Substitutions in an antibody Fv against a DUF732 domain-containing protein

Target, a DUF732 domain-containing protein from Mycobacteriaceae: MRKTLTAIALLCLATPWSANAEPSKEDRVKAAFQDAGIPATEHHPAMLAFAVCLQRKAATHDAVVASLRSGDLKTFTKDQVESVVTISEQIWCPATDLK

Starting Fv, with VH and VL each numbered sequentially: VH: QVQLPESGPRLVKPSETLSLTCSVSGESINSKNYAWTWIRQHPGKGLEWIGNIFPRGPPNYSPSLKTRLTISIDTSKNQFYLRLNSATAADTAVYYCARSWQYENDDGNRYGGMDVWGQGTTVTVSS VL: DIVMTQSPLSLPVTPGEPASISCRSSQSLEDGHGFILLDWYLQKPGQSPQLLIYLLSFHASGVPDRFSGSGSGTYFTLKISRVEAEDVGVYYCMQSYQTPSTFGQGTKVEIK

Co-folded model of the target and the binder:
Amino acid sequence: MRKTLTAIALLCLATPWSANAEPSKEDRVKAAFQDAGIPATEHHPAMLAFAVCLQRKAATHDAVVASLRSGDLKTFTKDQVESVVTISEQIWCPATDLK
Amino acid sequence: QVQLPESGPRLVKPSETLSLTCSVSGESINSKNYAWTWIRQHPGKGLEWIGNIFPRGPPNYSPSLKTRLTISIDTSKNQFYLRLNSATAADTAVYYCARSWQYENDDGNRYGGMDVWGQGTTVTVSS
Amino acid sequence: DIVMTQSPLSLPVTPGEPASISCRSSQSLEDGHGFILLDWYLQKPGQSPQLLIYLLSFHASGVPDRFSGSGSGTYFTLKISRVEAEDVGVYYCMQSYQTPSTFGQGTKVEIK
Repeated sequence: MRKTLTAIALLCLATPWSANAEPSKEDRVKAAFQDAGIPATEHHPAMLAFAVCLQRKAATHDAVVASLRSGDLKTFTKDQVESVVTISEQIWCPATDLK
Repeated sequence: QVQLPESGPRLVKPSETLSLTCSVSGESINSKNYAWTWIRQHPGKGLEWIGNIFPRGPPNYSPSLKTRLTISIDTSKNQFYLRLNSATAADTAVYYCARSWQYENDDGNRYGGMDVWGQGTTVTVSS
Repeated sequence: DIVMTQSPLSLPVTPGEPASISCRSSQSLEDGHGFILLDWYLQKPGQSPQLLIYLLSFHASGVPDRFSGSGSGTYFTLKISRVEAEDVGVYYCMQSYQTPSTFGQGTKVEIK
């Protein structure tokens, strides 16, 4: 199977498929959570990122991490919660929401 | 702290205009991330969403009230307003203002819940 | 308009016991991005409503973890793992998926 690659190569220039179109924030957050090893939950990644951003309007990064660790993400490790908050801030949150 | 006191006449005569003000304190009403919402509750009944307004967008109205309803905003006074024309006894209720956070999807639809509420003001429509 | 139907409408409870309230929507509350736009509010006697749960299952600030929201499609549940006296009041589900936002009829929780 050359999907292997080369082929494409070739010319798929392309790759300019929908996959090469600018990915949505939803797709970027989902991929970043997967890459960071964040466990699946009943929350879609975009919902979780949005909830982080809502909390960051009123609280610092560290306070939001602490709140999630004691509440909605209490089954996650500290590093997992830290990654969730950091990724959400980087990809989802408007800069004006980060306090 | 953000606070949303409602104010306006408590007694309105039938056929007159019901007019309320929500004064926002503790933050700017001109935030991109919030809509400003009116909700009412008839005596002994549940909650009814009336409408909202975004600082830079058009108001949205409940279809049942749309023909009589105007919601407006004055960012310089940090206030938003409810006007309900041709009031009837059926408009007797407690009126709340609330701050709605929002999510806007790619189709331009806006969604949000109300994380801050005013204390409510009772308006009676009777002769 | 999306109709929200709550059950039960009256729920007498004993402190320390669990309670469960259901909410059904006349159509799915999931948007094209996977959001489930279902909130729960509590109106304690003599008070304004307050947000308890947003986006299906997230806790509003200060809400204790004995409250939990869940569901999918058109059927949603709020559970209280151990009811306390301060939990009395009327609980409302609300969809914010389409304008107009609509509430369920309310579930009155009171001590037996």

All structures and binding effects were computed with a model, not measured.

The first design combined VH Q102I in CDR-H3 with VL I36Y in CDR-L1, and predicted binding was essentially unchanged. VH I102 gained a backbone hydrogen bond to target K57, while VL residue 36 only grazed target M47 before and after. Gains and losses elsewhere may have cancelled out. The starting Fv remained the baseline.

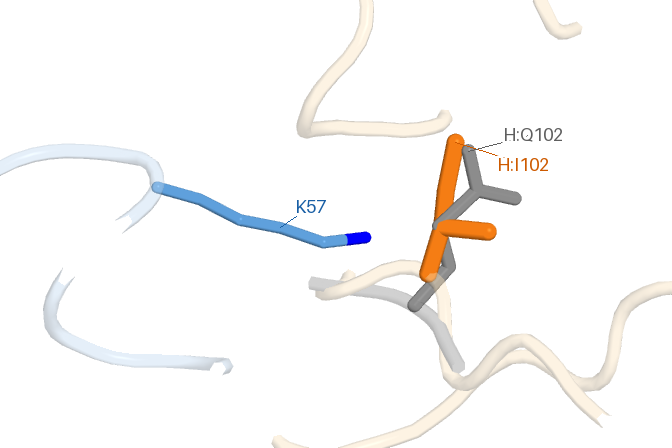
VH Q102I beside target K57, with the old side chain gray, the new one orange and the target blue. These views use one predicted model apiece and draw its polar contacts as dashes; the text goes by what most predictions agree on, which may be fewer bonds.

With VL S57R and F58Q in CDR-L2, computed binding went down sharply. The serine had hydrogen-bonded to target H43, and the phenylalanine had rested against target H43, M47, L48 and A51. No reliable pose emerged, but glutamine plausibly suited that largely nonpolar patch poorly.

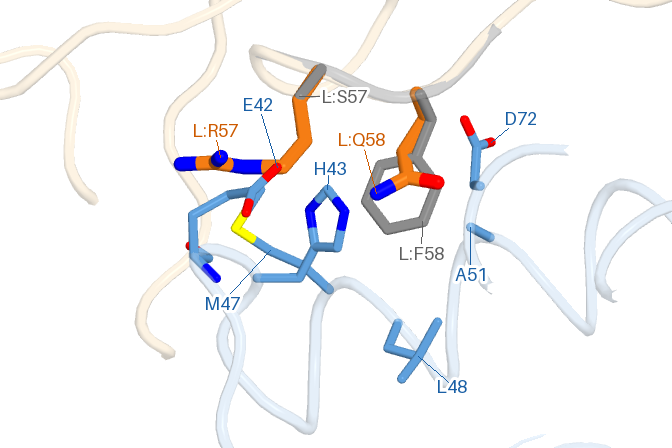
VL S57R and F58Q on the earlier pose, with target E42, H43, M47, L48, A51 and D72.

VL F35R in CDR-L1 and VL L55D in CDR-L2 were together predicted to impair binding severely. VL F35 had covered target A46, M47, F50 and W92, and VL L55 had also met target F50. The new arrangement was uncertain, though burying charges on this hydrophobic surface would probably be costly.

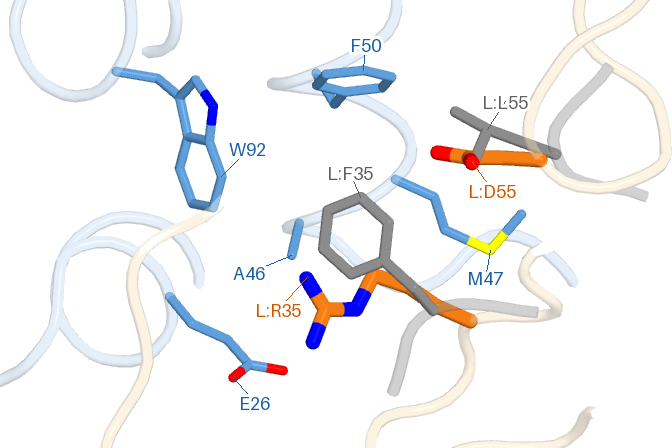
VL F35R and L55D with target E26, A46, M47, F50 and W92.

Pairing VL F58V with VL H59Y made predicted binding much weaker and left the pose unresolved. Valine likely could not span the patch under VL F58, and tyrosine may have disturbed the hydrogen bonds from VL H59 to target loop residue D72.

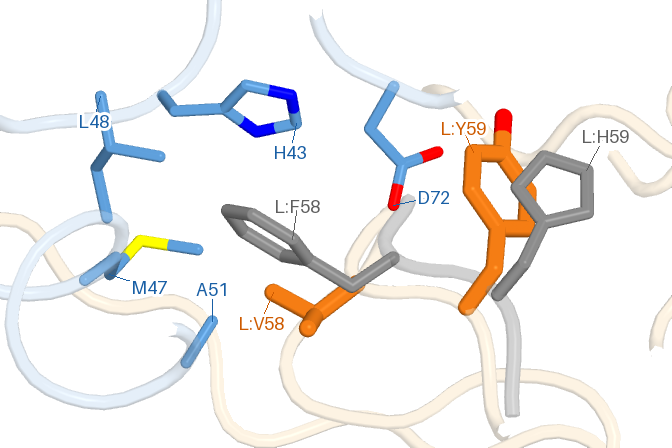
VL F58V and H59Y on the earlier pose, with target H43, M47, L48, A51 and D72.

With VH N33D in CDR-H1 and the framework substitution VL Y54I, the modelled interface deteriorated. VH N33 had touched target K57 and hydrogen-bonded to target D97, which an aspartate might repel. VL Y54 had lain against target A51 and L54. The new contacts could not be established.

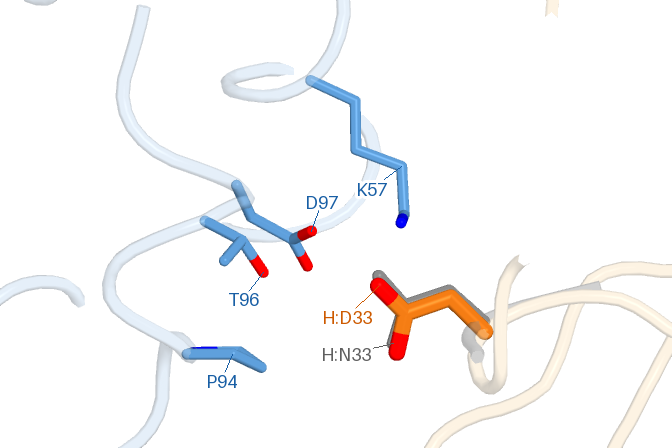
VH N33D on the earlier pose, with target K57, P94, T96 and D97.

VH Y34N in CDR-H1, together with VL L55H, sent computed binding steeply down. The original residues had leaned on target K57 and F50, respectively. The model gave no dependable pose, but both replacements were more polar and probably less suited to such packing.

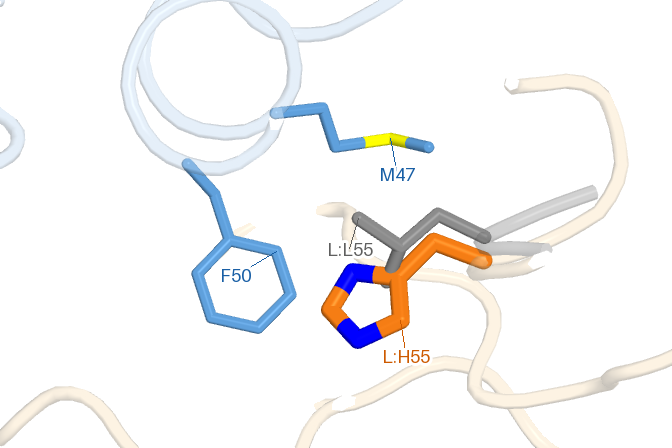
VL L55H with target M47 and F50.

For VL Y54L with VL L55F, predicted binding was far weaker and the placement uncertain. The original pair had covered the target's helical residues F50, A51 and L54. Both replacements were hydrophobic, which suggested that shape mattered as well.

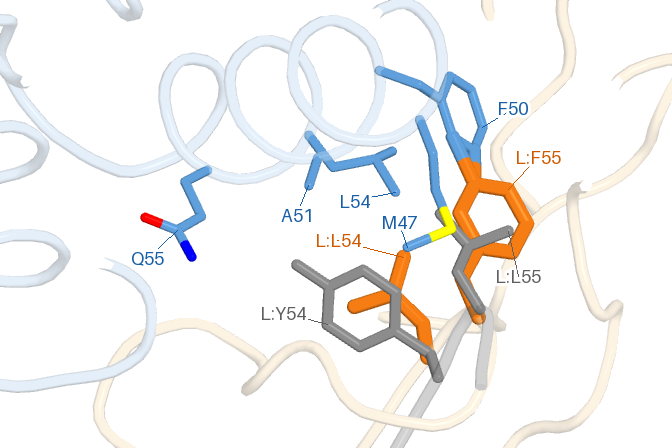
VL Y54L and L55F with target M47, F50, A51, L54 and Q55.

Combining VL L55F with VL F58W was predicted to impair binding. Larger side chains may have crowded the surface around target M47, F50 and A51, where the originals had sat, although there was no trustworthy pose to confirm this.

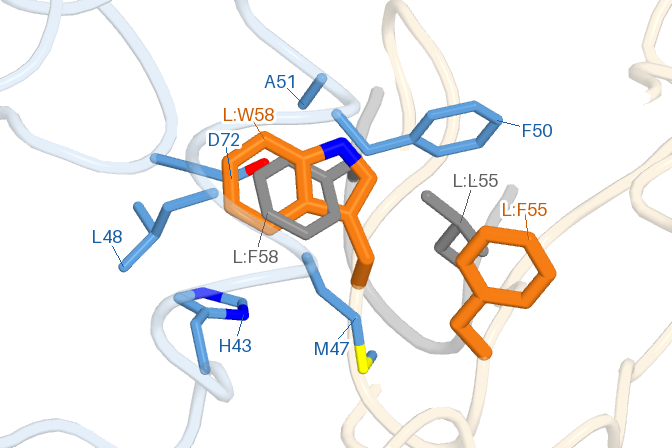
VL L55F and F58W with target H43, M47, L48, F50, A51 and D72.

With VH Y34F and the CDR-L1 substitution VL H33E, the modelled interface improved greatly. VH F34 kept the contact with target K57 and also reached A58. VL H33 had touched and hydrogen-bonded to target E26, whereas VL E33 only brushed target W92. Nearby, VH K32 gained a salt bridge to target D97, and VH N33 traded its earlier hydrogen bond to D97 for bonds to the backbone of target K57 and D97. VH W101 lost contact with target F50.

Removing the tyrosine hydroxyl may have let CDR-H1 settle more snugly, but neither substitution was tested alone. Both were carried forward in the new baseline.

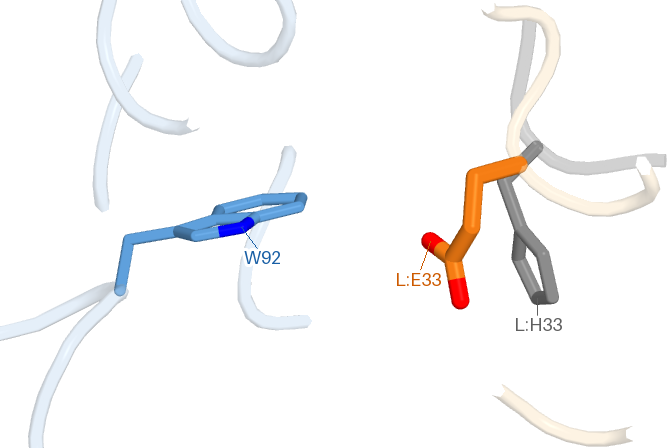
VL H33E with target W92, the old binder overlaid on the new pose.

VH F34I alone made predicted binding much weaker than that of the new baseline. The pose was unresolved, but the branched isoleucine probably could not reproduce the flat ring's fit against target K57 and A58.

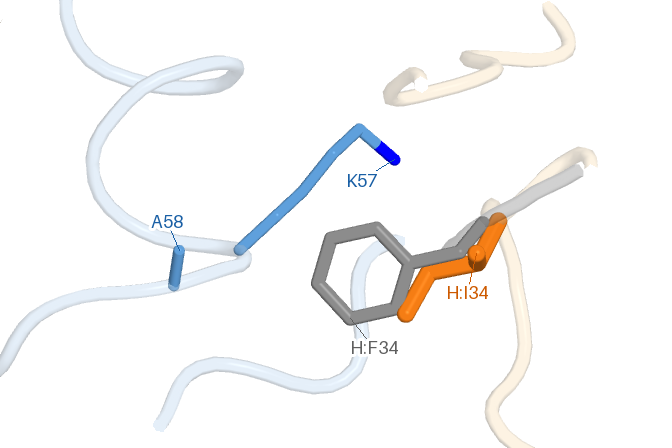
VH F34I on the earlier pose, with target K57 and A58.

After VH Y103K in CDR-H3, computed binding went down markedly. The tyrosine had contacted target F50 and L54, while lysine kept only F50. The Fv shifted, and VL L55 lost its contact with target A51. A flexible, charged chain appeared a poor substitute for a ring on this nonpolar surface.

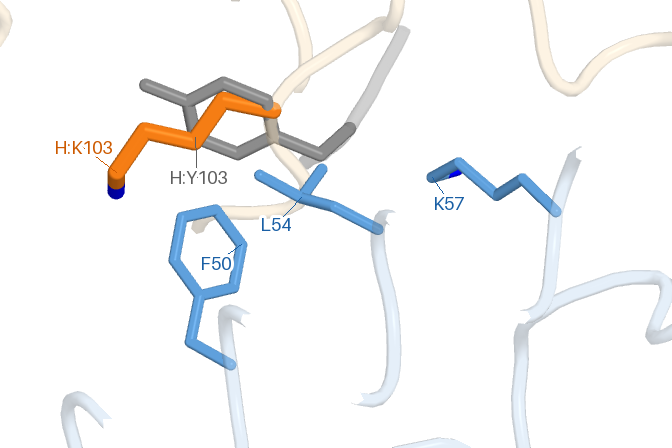
VH Y103K with target F50, L54 and K57.

VH F34V was predicted to impair binding greatly, and the model could not place the Fv reliably. As with isoleucine, hydrophobicity alone seemed insufficient to replace the ring against target K57 and A58.

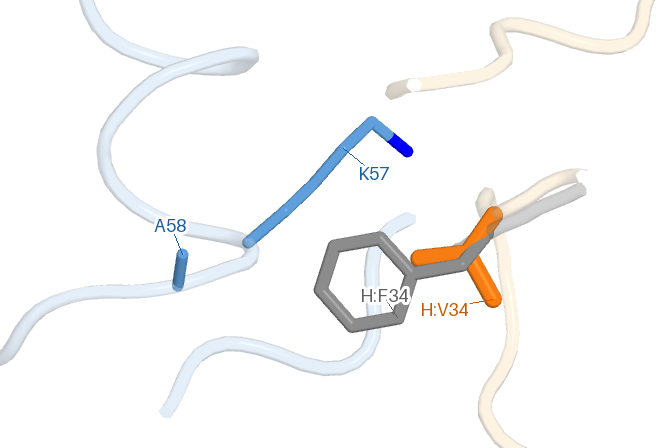
VH F34V on the earlier pose, with target K57 and A58.

With VH F34L and VL S57T, the modelled interface deteriorated badly. Leucine held no lasting target contact, giving up K57 and A58. Threonine met target E42 and hydrogen-bonded to target H43, where the baseline serine had only skimmed H43 and D72. However, the pose moved, VL Y54 came away from target A51 and L54, and VL H59 lost its packing against target D72. Those losses apparently outweighed the local gain.

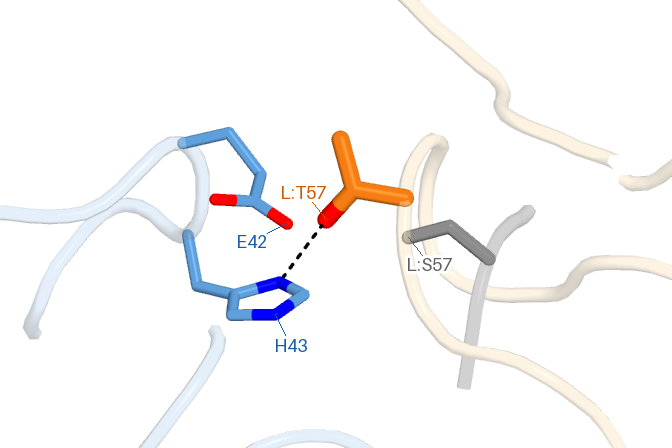
VL S57T with target E42 and H43.

VH F34K plus VL S61G in CDR-L2 gave far weaker predicted binding and no settled pose. The serine had scarcely reached target S67. Lysine replaced a ring with a positive charge beside target K57, a plausible penalty, though the glycine could also have contributed.

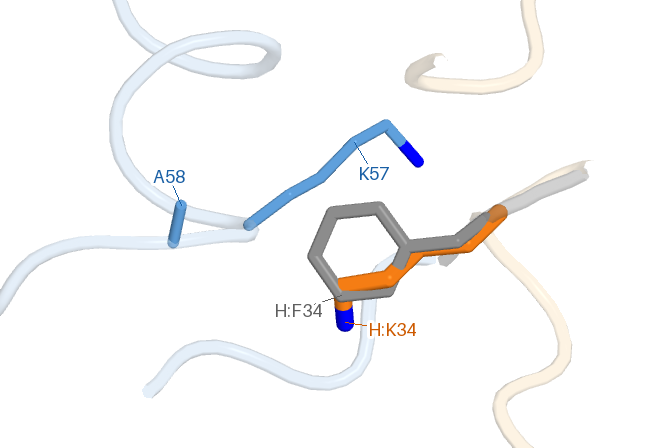
VH F34K on the earlier pose, with target K57 and A58.

Under VL Y54G and L55V, computed binding went down drastically. In the baseline, VL Y54 had rested on target A51 and L54 and hydrogen-bonded to Q55, while VL L55 had met target F50, A51 and L54. Shortening both presumably removed much of this packing, but the new geometry was uncertain.

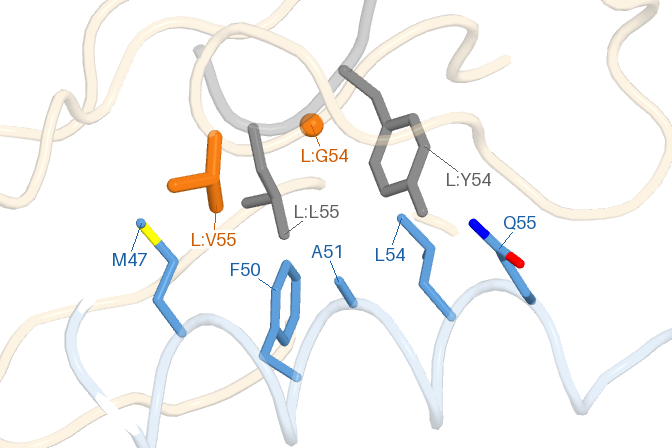
VL Y54G and L55V with target M47, F50, A51, L54 and Q55.

VL Y54V by itself was predicted to impair binding severely. Valine, lacking the tyrosine's reach and hydroxyl, only grazed target L54. The pose shifted, and although VH Y103 picked up target W92, VH K32 lost its salt bridge to target D97 and VH N33 its bonds to the target backbone. The framework tyrosine thus seemed to help position the whole Fv.

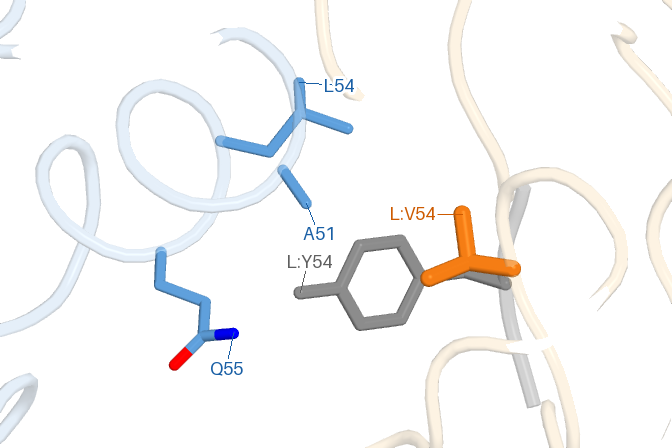
VL Y54V with target A51, L54 and Q55.

VH F34M with VH Y103M left predicted binding much weaker, without a reliable pose. Flexible methionines probably could not match the rings that had lain on target K57 and A58 and on target F50 and L54.

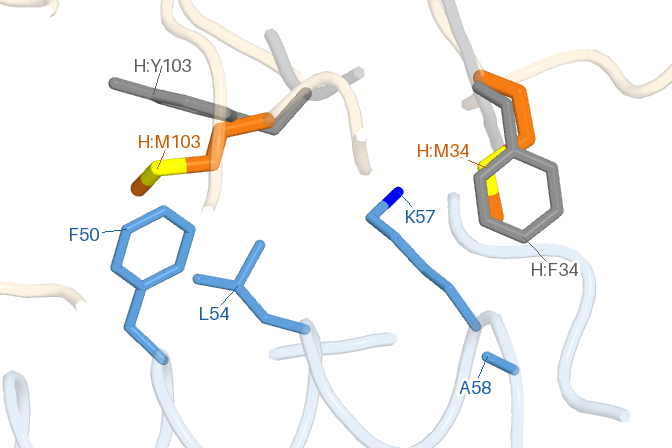
VH F34M and Y103M on the earlier pose, with target F50, L54, K57 and A58.

With VL E30V in CDR-L1, computed binding went up, and the substitution was kept. Neither glutamate nor valine made a persistent contact with the target, so the contacts did not explain the gain.

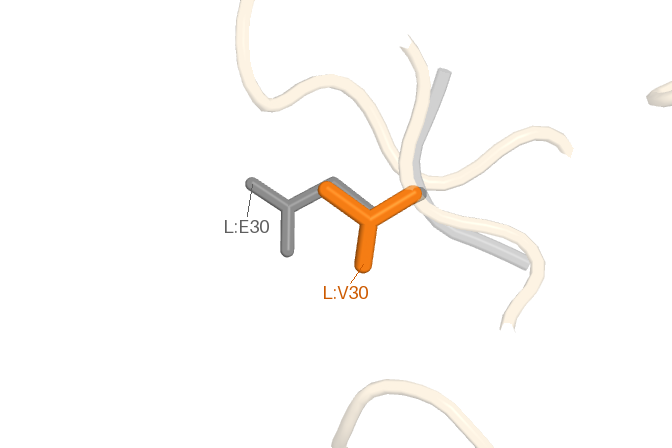
VL E30V, with no target residue near enough to draw.

The best design carried VH Y34F, VL H33E and VL E30V. Its interface was modelled with confidence, and its predicted binding was much stronger than that of the starting Fv.

Final sequence: VH: QVQLPESGPRLVKPSETLSLTCSVSGESINSKNFAWTWIRQHPGKGLEWIGNIFPRGPPNYSPSLKTRLTISIDTSKNQFYLRLNSATAADTAVYYCARSWQYENDDGNRYGGMDVWGQGTTVTVSS VL: DIVMTQSPLSLPVTPGEPASISCRSSQSLVDGEGFILLDWYLQKPGQSPQLLIYLLSFHASGVPDRFSGSGSGTYFTLKISRVEAEDVGVYYCMQSYQTPSTFGQGTKVEIK

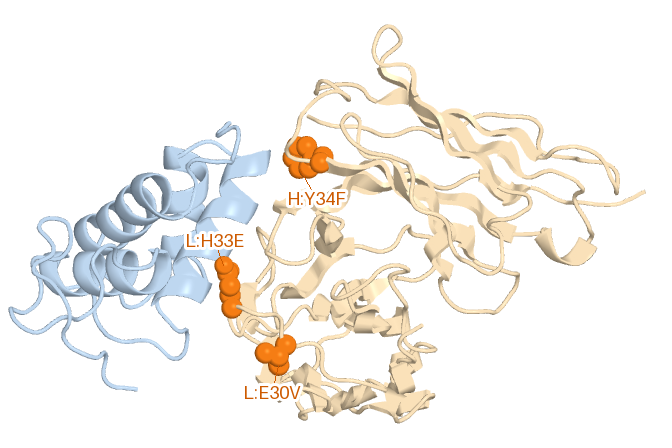
The final complex, with the target pale blue, the Fv pale orange and the substituted side chains as orange spheres.

Overall, the predictions favored aromatic and well-fitted hydrophobic side chains over the target's helical surface from A46 to A58. Single substitutions gave the clearest support for phenylalanine at VH 34 against target K57 and A58, tyrosine at VH 103 against target F50 and L54, and tyrosine at VL 54 against target A51, L54 and Q55. Paired substitutions also supported keeping the nonpolar VL F35, L55 and F58, while VH W101 lay on target L54 and K57 but was never varied. Around this core, the favored design met target loops with polar residues: VH K32 and N33 at D97, VL S57 at H43, VL H59 at D72 and VL D65 at K74. VL V30 was favored without a clear structural reason, and VL E33 was assessed only alongside VH F34. The predictions argued against putting charged or small polar side chains in the core, exchanging its rings for aliphatic chains, or enlarging VL L55 and F58 together.